An arginine projects from a β-strand of an archaeal exosome protein, with acidic loops nearby and a second arginine and several isoleucines on the same stretch of sheet. This surface is the target of a 64-residue helical minibinder. No binding was measured; all structures and effects described here come from computational prediction.

Target sequence: MMSSRVTPARMTLRAIVHATEDIEKVKKAIENVLGEKIELKTVRTKGYFGNEITILSGEVSKKKAIINLLTKIFSEKTNYEFLLSTLDDRIDEKLRLYIRLDKQEAYRGEMIVTEGDDVISLVISFNVYPKKKEILMKWLKELKKPHS

Starting binder: GKPNYSPGEIDDLAFEFLELLAERKKGSEEKLEKLKEELKKIFEKHKDKLNPYDIELVRAVFNS

Predicted starting complex, target first:
């Protein structure tokens, strides 16, 4: 449709690695989500109880990679139903989309959208024309599993 | 019914604060305070809907 356009612009992902966790397993979980290795920033800090935590973060700016990831997430029936029922709450005024994936399931190669307590957090920004939330929501609802 | 949701902005702001704090760059104090203030406003607005992950993350920020 030439009257409206949506393109992903950037994705940031973040995960917490608790002191008792193997950081390499959390990196593997992120790698499974992306389908590739990316450079991850590592920041060590202290949690609420003074325990050490590590924050892993990465950035993806390649539009095709972001579209492939979104399509994969939205093409799973349970994810799709959950995301659609909550989609309005996941998009902010700057037209950024927030998705949380189960960290342990990601390590096992499964992309499961969740609101649990142990997640990989995704924030995706979009260029949207006209700049309206409903245009972005329609585009997301129409994402389909790619033909293989 | 629908499950309760934490606004995704809470995670984003909390992570940004903690990352900036860990870097300890000179002159970042004003930005740290703005992030904490913004996070506090969003937290107070939505505190009845926060999941435990976000509560723990927010508490790490406020304890800093």
């Amino acid at each position: 449709m030439m009257s409206s356009r949506v393109t992903p612009a950037r994705m940031t992902l973040r995960a917490i690695v608790h002191a008792t966790e193997d950081i390499e397993k959390v990196k593997k979980a992120i790698e499974n989500v992306l389908g590739e290795k990316i450079e991850l920033k590592t920041v060590r800090t202290k949690g609420y109880f003074g325990n050490e935590i590590t924050i892993l973060s990465g950035e993806v700016s390649k539009k095709k990679a972001i579209i492939n990831l979104l399509t994969k997430i939205f093409s799973e029936k349970t994810n799709y139903e959950f995301l659609l029922s909550t989609l309005d709450d996941r998009i902010d005024e700057k037209l950024r989309l927030y998705i949380r994936l189960d960290k342990q399931e990601a390590y096992r190669g499964e992309m499961i959208v969740t609101e649990g307590d142990d997640v990989i957090s995704l924030v995706i920004s979009f260029n949207v024309y006209p700049k309206k939330k409903e245009i972005l929501m329609k585009w997301l609802k129409e994402l389909k599993k790619p033909h293989s | 019914g629908k499950p309760n949701y934490s606004p995704g902005e809470i995670d984003d702001l909390a992570f940004e604060f903690l990352e900036l704090l860990a870097e300890r760059k000179k002159g970042s104090e004003e930005k740290l305070e703005k992030l904490k203030e913004e996070l506090k406003k969003i937290f107070e607005k939505h505190k009845d809907k926060l999941n435990p992950y976000d509560i723990e993350l927010v508490r790490a920020v406020f304890n800093s």

At the outset, the binder's first helix lays Phe15 and Leu18 on the sheet and sets acidic residues against the target's Arg14 and Arg100. Its third helix brings Tyr53, Asp54 and Leu57 to the region around the target's Ile16 and Arg100. Every mutation is in the binder, and each variant is compared with the template, the best design so far.

The Gly8→Asn/Tyr53→Trp variant, modelled in complex with the target, is seemingly a weaker binder. Asn8 packs against the target's Asp92 and Tyr98, while the indole keeps the tyrosine's contacts and adds the target's Arg100 and Ser121. These extra contacts do not explain the decline.

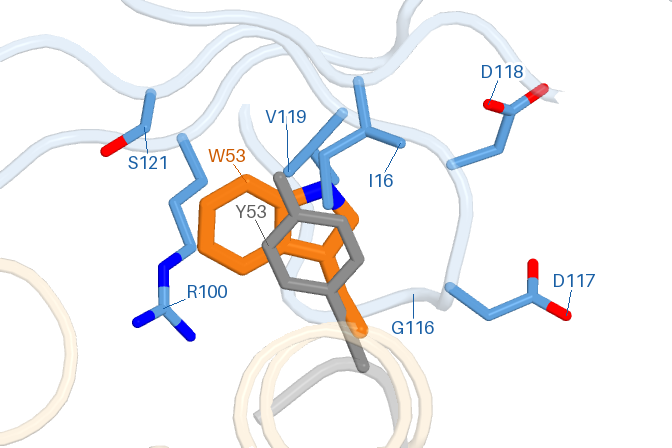
Tyr53→Trp near the target's Ile16, Arg100 and Val119, with the old side chain gray, the new one orange and target residues blue. Each close-up shows one of several predicted models, with close polar atoms joined by dashes; the discussion ignores those that don't recur across predictions.

As a variant of the template, Glu9→Gly/Phe15→His is predicted to be equally effective. Gly9 removes a negative charge from beside the target's Asp92. His15 hydrogen-bonds to the target's Arg14 but leaves its Ile16 and Ile55, and the binder shifts, losing several salt bridges. Gains and losses may cancel.

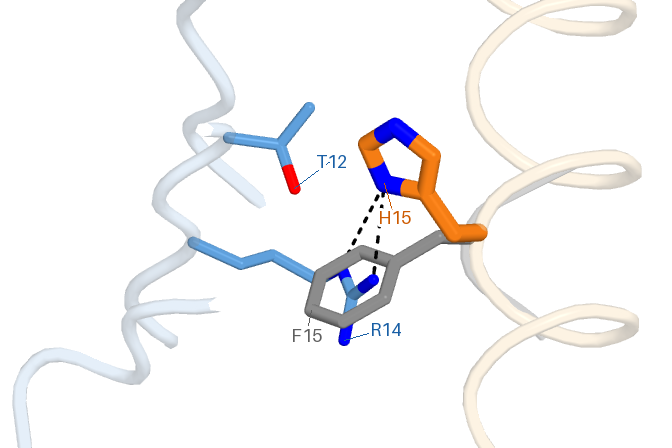
Phe15→His by the target's Thr12 and Arg14, with the old binder superimposed on the new pose.

The verdict on Asp54→Tyr is that computed binding holds steady. Tyrosine replaces a salt bridge to the target's Arg100 with a hydrogen bond and packing, so a charge seems dispensable here.

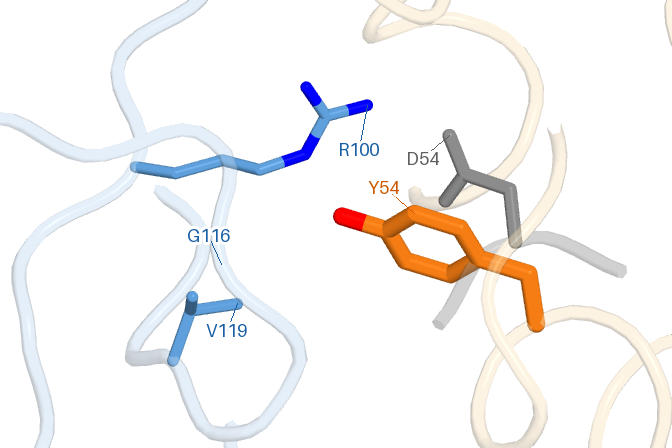
Asp54→Tyr with the target's Arg100, Gly116 and Val119.

Modelled with the target, Asp11→Ser appears to bind more strongly and becomes the template. Aspartate forms a salt bridge with the target's Arg100 and a hydrogen bond with its Ser121; serine simply hydrogen-bonds to Arg100. With the binder's Asp54 already pairing with that arginine, a small neutral group may cost less to bury than a second carboxylate.

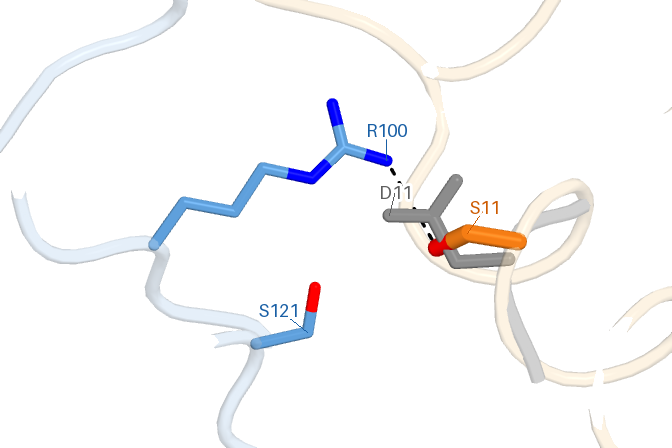
Asp11→Ser beside the target's Arg100 and Ser121.

Glu19→Leu is expected to bind as well as this template. It trades the salt bridge to the target's Arg14 for packing on its Val43 and Ser57, apparently an even exchange.

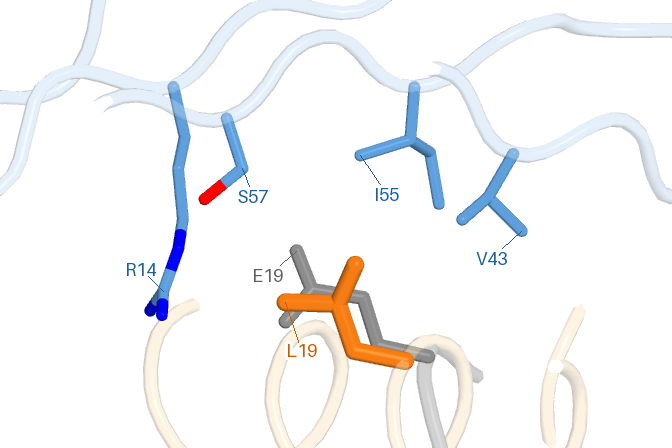
Glu19→Leu among the target's Arg14, Val43 and Ser57.

For Pro52→Lys/Tyr53→Glu, predicted binding improves, and both mutations are carried forward. Lys52 adds a backbone hydrogen bond to the target's Asp117, which proline, lacking an amide hydrogen, cannot donate. Glu53 gives up the tyrosine's contacts with the target's Arg100, Val119 and Ser121, but hydrogen-bonds to its His18 and the backbone of Asp118. This network plausibly outweighs the nearby negative charge, though neither mutation is tested alone.

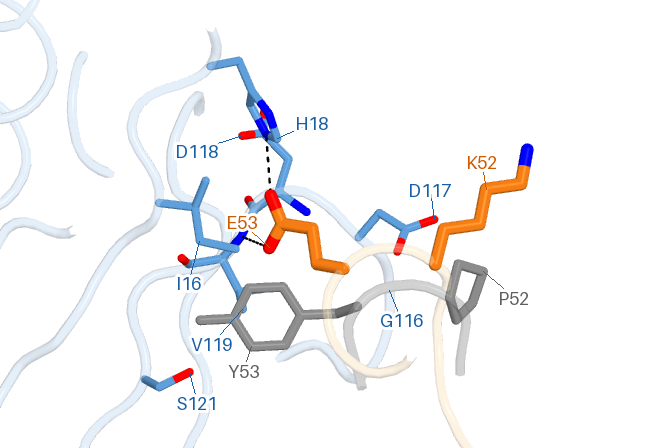
Pro52→Lys/Tyr53→Glu by the target's His18, Asp117 and Asp118.

The modelled Pro7→Phe/Glu16→Asp variant seems no different as a binder. Asp16 gains a salt bridge to the target's Arg14, while Phe7 loses the proline's backbone hydrogen bond to the target's Arg100 and only grazes that residue.

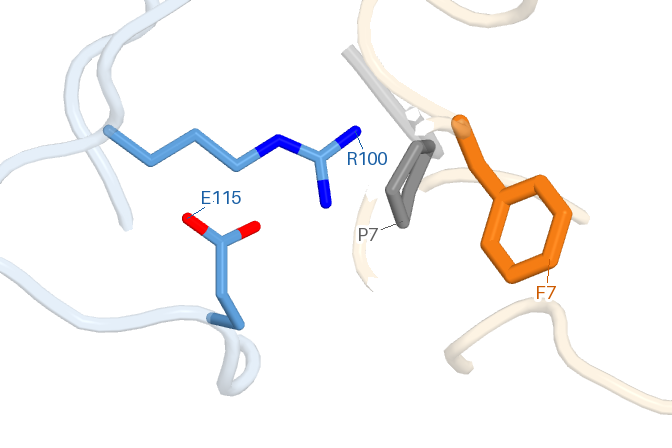
Pro7→Phe near the target's Arg100 and Glu115.

Relative to the template, Phe15→Ala/Leu57→Met is predicted to be a weaker binder. Alanine still touches the target's Arg14 but cannot reach its Ile16 and Ile55. Met57 extends from Ile16 to Ile55, yet apparently does not make up for the missing ring.

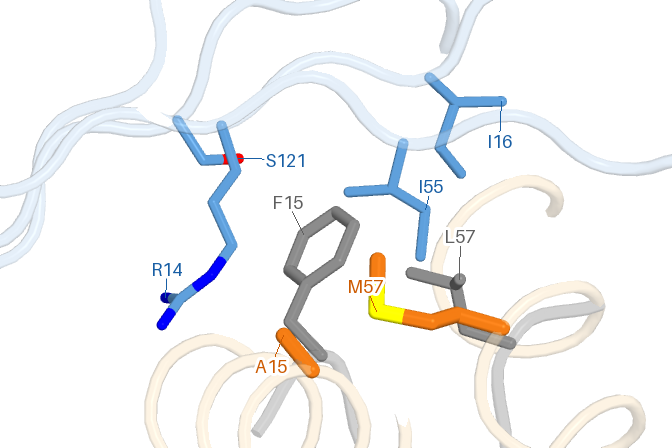
Phe15→Ala/Leu57→Met over the target's Arg14, Ile16 and Ile55.

With Phe15→Leu, computed binding worsens sharply. Leucine meets the same target residues as phenylalanine, Arg14, Ile16 and Ile55, although the binder's Leu18, Glu19 and Glu53 lose some packing. The contacts hardly account for so large a drop; a flat ring may fit against the arginine as a branched chain cannot.

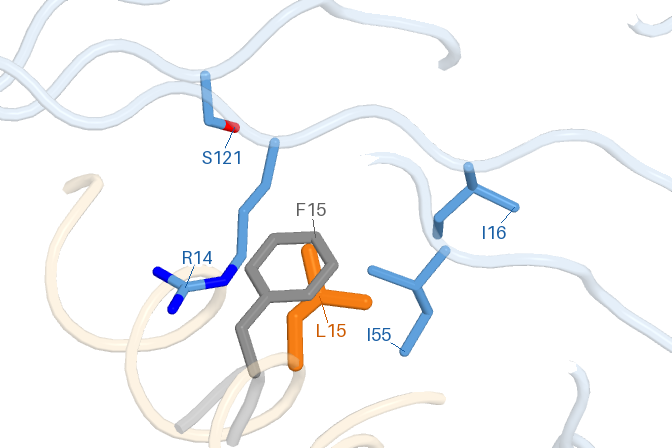
Phe15→Leu against the target's Arg14, Ile16 and Ile55.

The Phe15→Ile/Leu21→Phe variant also seems weaker when modelled. Ile15 retains the target's Arg14 and Ile55 but loses its Ile16, and position 21 makes no lasting target contact with either side chain. The result again suggests that position 15 prefers an aromatic ring.

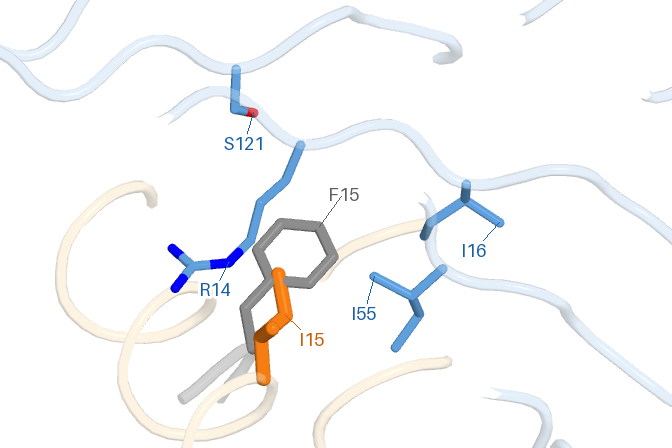
Phe15→Ile with the target's Arg14, Ile16 and Ile55.

Leu18→Ser is expected to bind far less well than the template, and no reliable complex emerges. Leucine covers the target's Thr45 and Ile55, a patch that serine is probably too short and polar to shield.

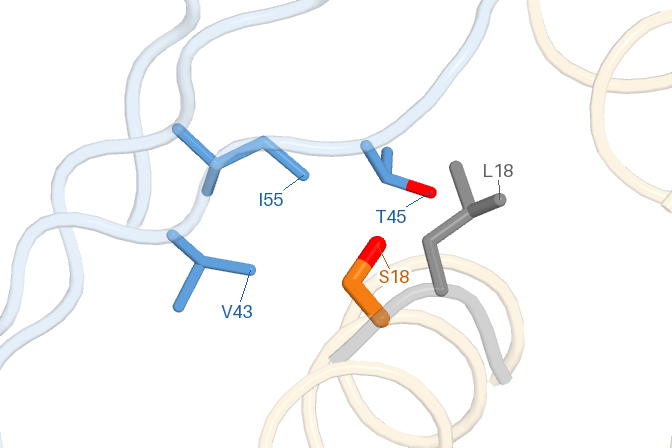
Leu18→Ser near the target's Thr45 and Ile55, with the variant superimposed on the earlier pose.

The prediction for Glu19→Arg/Leu57→Ala is much worse binding, with the binder's position left uncertain. Arg19 would put a positive charge where glutamate pairs with the target's Arg14, and Ala57 would strip packing from the target's Ile16. Either could be responsible.

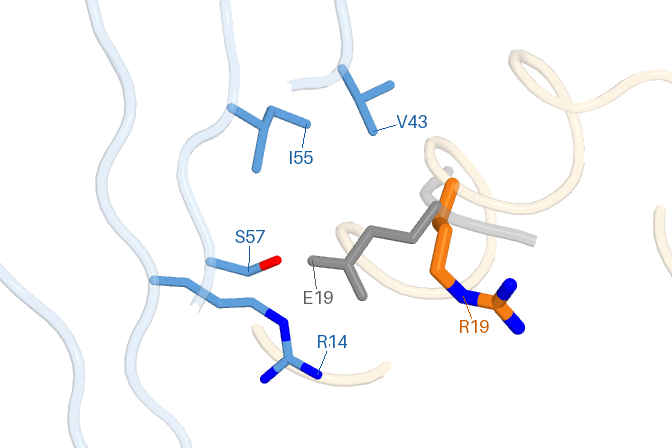
Glu19→Arg by the target's Arg14, Val43 and Ser57.

In the model, Asp54→Trp/Leu57→Phe is a far weaker binder and finds no convincing placement. Large rings replace the salt bridge to the target's Arg100 and the leucine on its Ile16. Since tyrosine is tolerated at position 54, crowding seems a likelier cause than the lost charge.

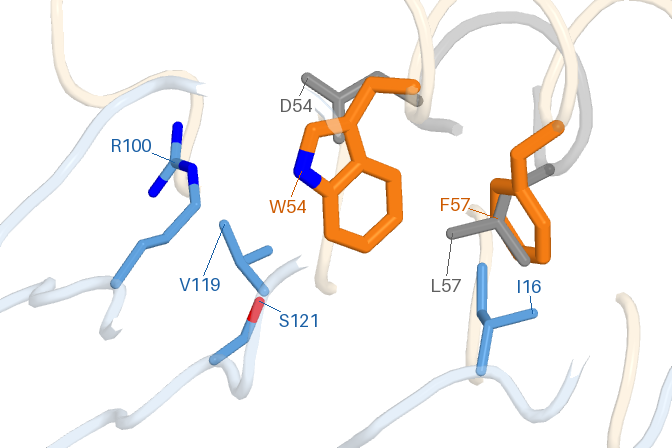
Asp54→Trp/Leu57→Phe near the target's Ile16, Arg100 and Val119.

Leu21→Lys/Asn51→Thr is predicted to be a stronger binder and becomes the template. Thr51 still rests on the target's Gly116 and Asp117, but hydrogen-bonds to Asp117 instead of the Gly116 backbone. Lys21 stays clear of the target. The hydroxyl may suit this acidic loop, although an indirect contribution from the lysine remains possible.

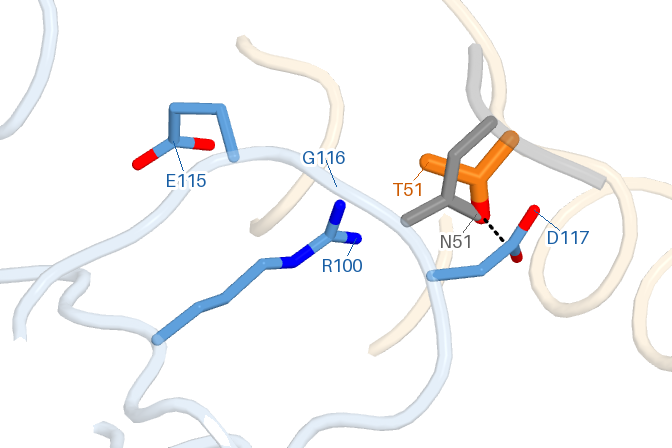
Asn51→Thr beside the target's Gly116 and Asp117.

For Gly8→Glu/Glu53→Phe, computed binding falls steeply. Glu8 packs on the target's Arg96 and Tyr98. Phe53 abandons the hydrogen bonds to the target's His18 and acidic loop and lies against its Arg14, Ile16 and Val119. The binder shifts, and its Ser11 releases the target's Arg100. The added packing appears a poor substitute for these polar anchors.

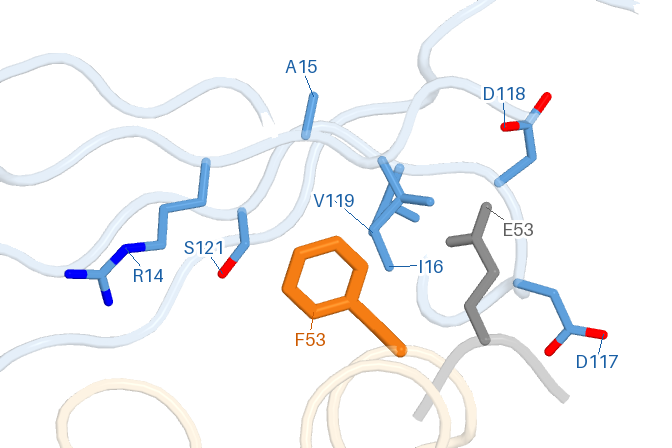
Glu53→Phe among the target's Arg14, Ile16, Asp117 and Val119.

The modelled Glu53→His/Glu56→Thr complex suggests weaker binding. His53 hydrogen-bonds to the target's Ser121 in place of its His18 and the loop backbone. Thr56 loses the glutamate's hydrogen bond to the target's Asn51, and the binder's Thr51 loses its bond to the target's Asp117. The thinner polar network probably explains the decline.

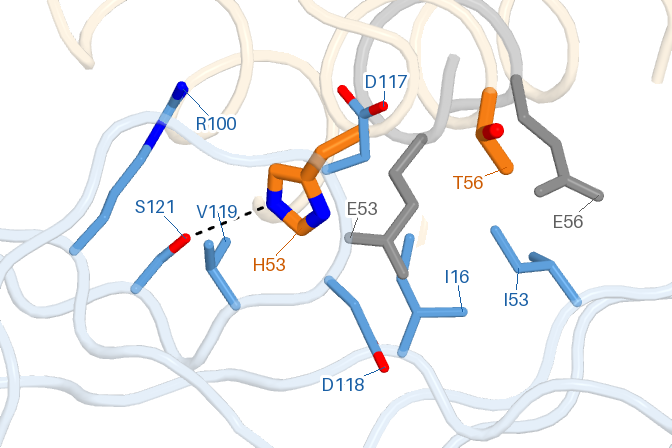
Glu53→His/Glu56→Thr with the target's Ile16, Ile53, Asp117 and Ser121.

Ala22→Glu is expected to bind more strongly than the template and replaces it. Alanine scarcely reaches the target's Val43, whereas the longer glutamate packs against it. The carboxylate forms no salt bridge, so reach may matter more than charge. Elsewhere, the binder's Lys2 gains a salt bridge to the target's Glu93.

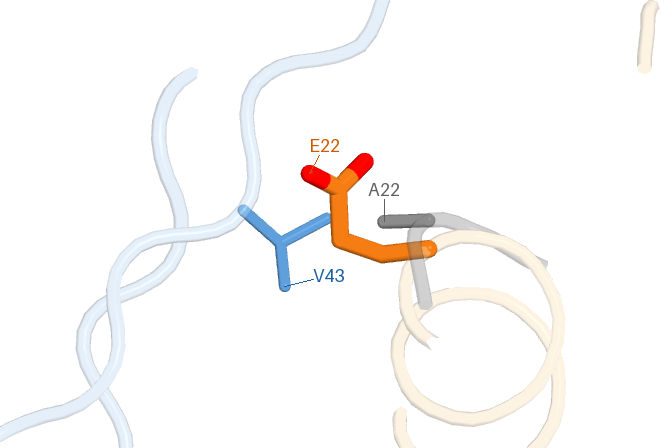
Ala22→Glu next to the target's Val43.

With Ser64→Gln, predicted binding is about unchanged. The terminal glutamine hydrogen-bonds to the target's Thr45, which serine only brushes, while the binder's Leu57 loses contact with the target's Ile55. A bond at an exposed chain end may be worth little.

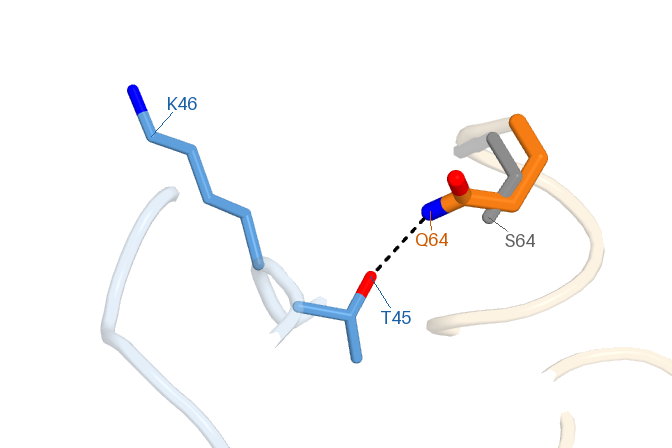
Ser64→Gln by the target's Thr45 and Lys46.

The best design carries Asp11→Ser/Leu21→Lys/Ala22→Glu/Asn51→Thr/Pro52→Lys/Tyr53→Glu. Its interface is modelled with confidence, and it is predicted to bind far better than the starting design.

Final binder: GKPNYSPGEISDLAFEFLELKEERKKGSEEKLEKLKEELKKIFEKHKDKLTKEDIELVRAVFNS

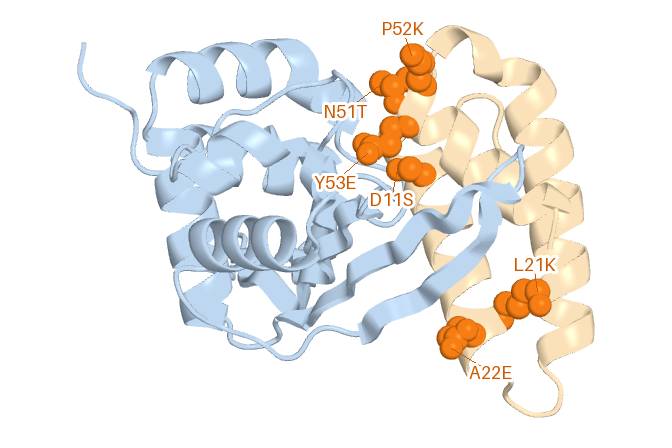
The final complex, with the target pale blue, the binder pale orange and side chains that differ from the start as orange spheres.

On this target, the predictions favor a hydrophobic center with well-placed polar groups around it. Binder position 15 suits an aromatic ring, with phenylalanine spanning the target's Arg14, Ile16 and Ile55, and position 18 suits leucine over the target's Thr45 and Ile55. Leucine is also the safest choice at 57, although its replacements all come with other mutations. Position 22 benefits from a side chain long enough to reach the target's Val43.

Near the target's Arg100, the predictions prefer serine to aspartate at binder position 11 and accept aspartate or tyrosine at 54. Along the target's loop from Gly116 to Asp118, they favor the hydrogen bonds of the binder's Thr51, Lys52 and Glu53, each introduced as part of a pair. They argue against aliphatic residues at 15 and serine at 18 and, less conclusively, against rings at 53, arginine at 19 and large rings at 54 and 57 together.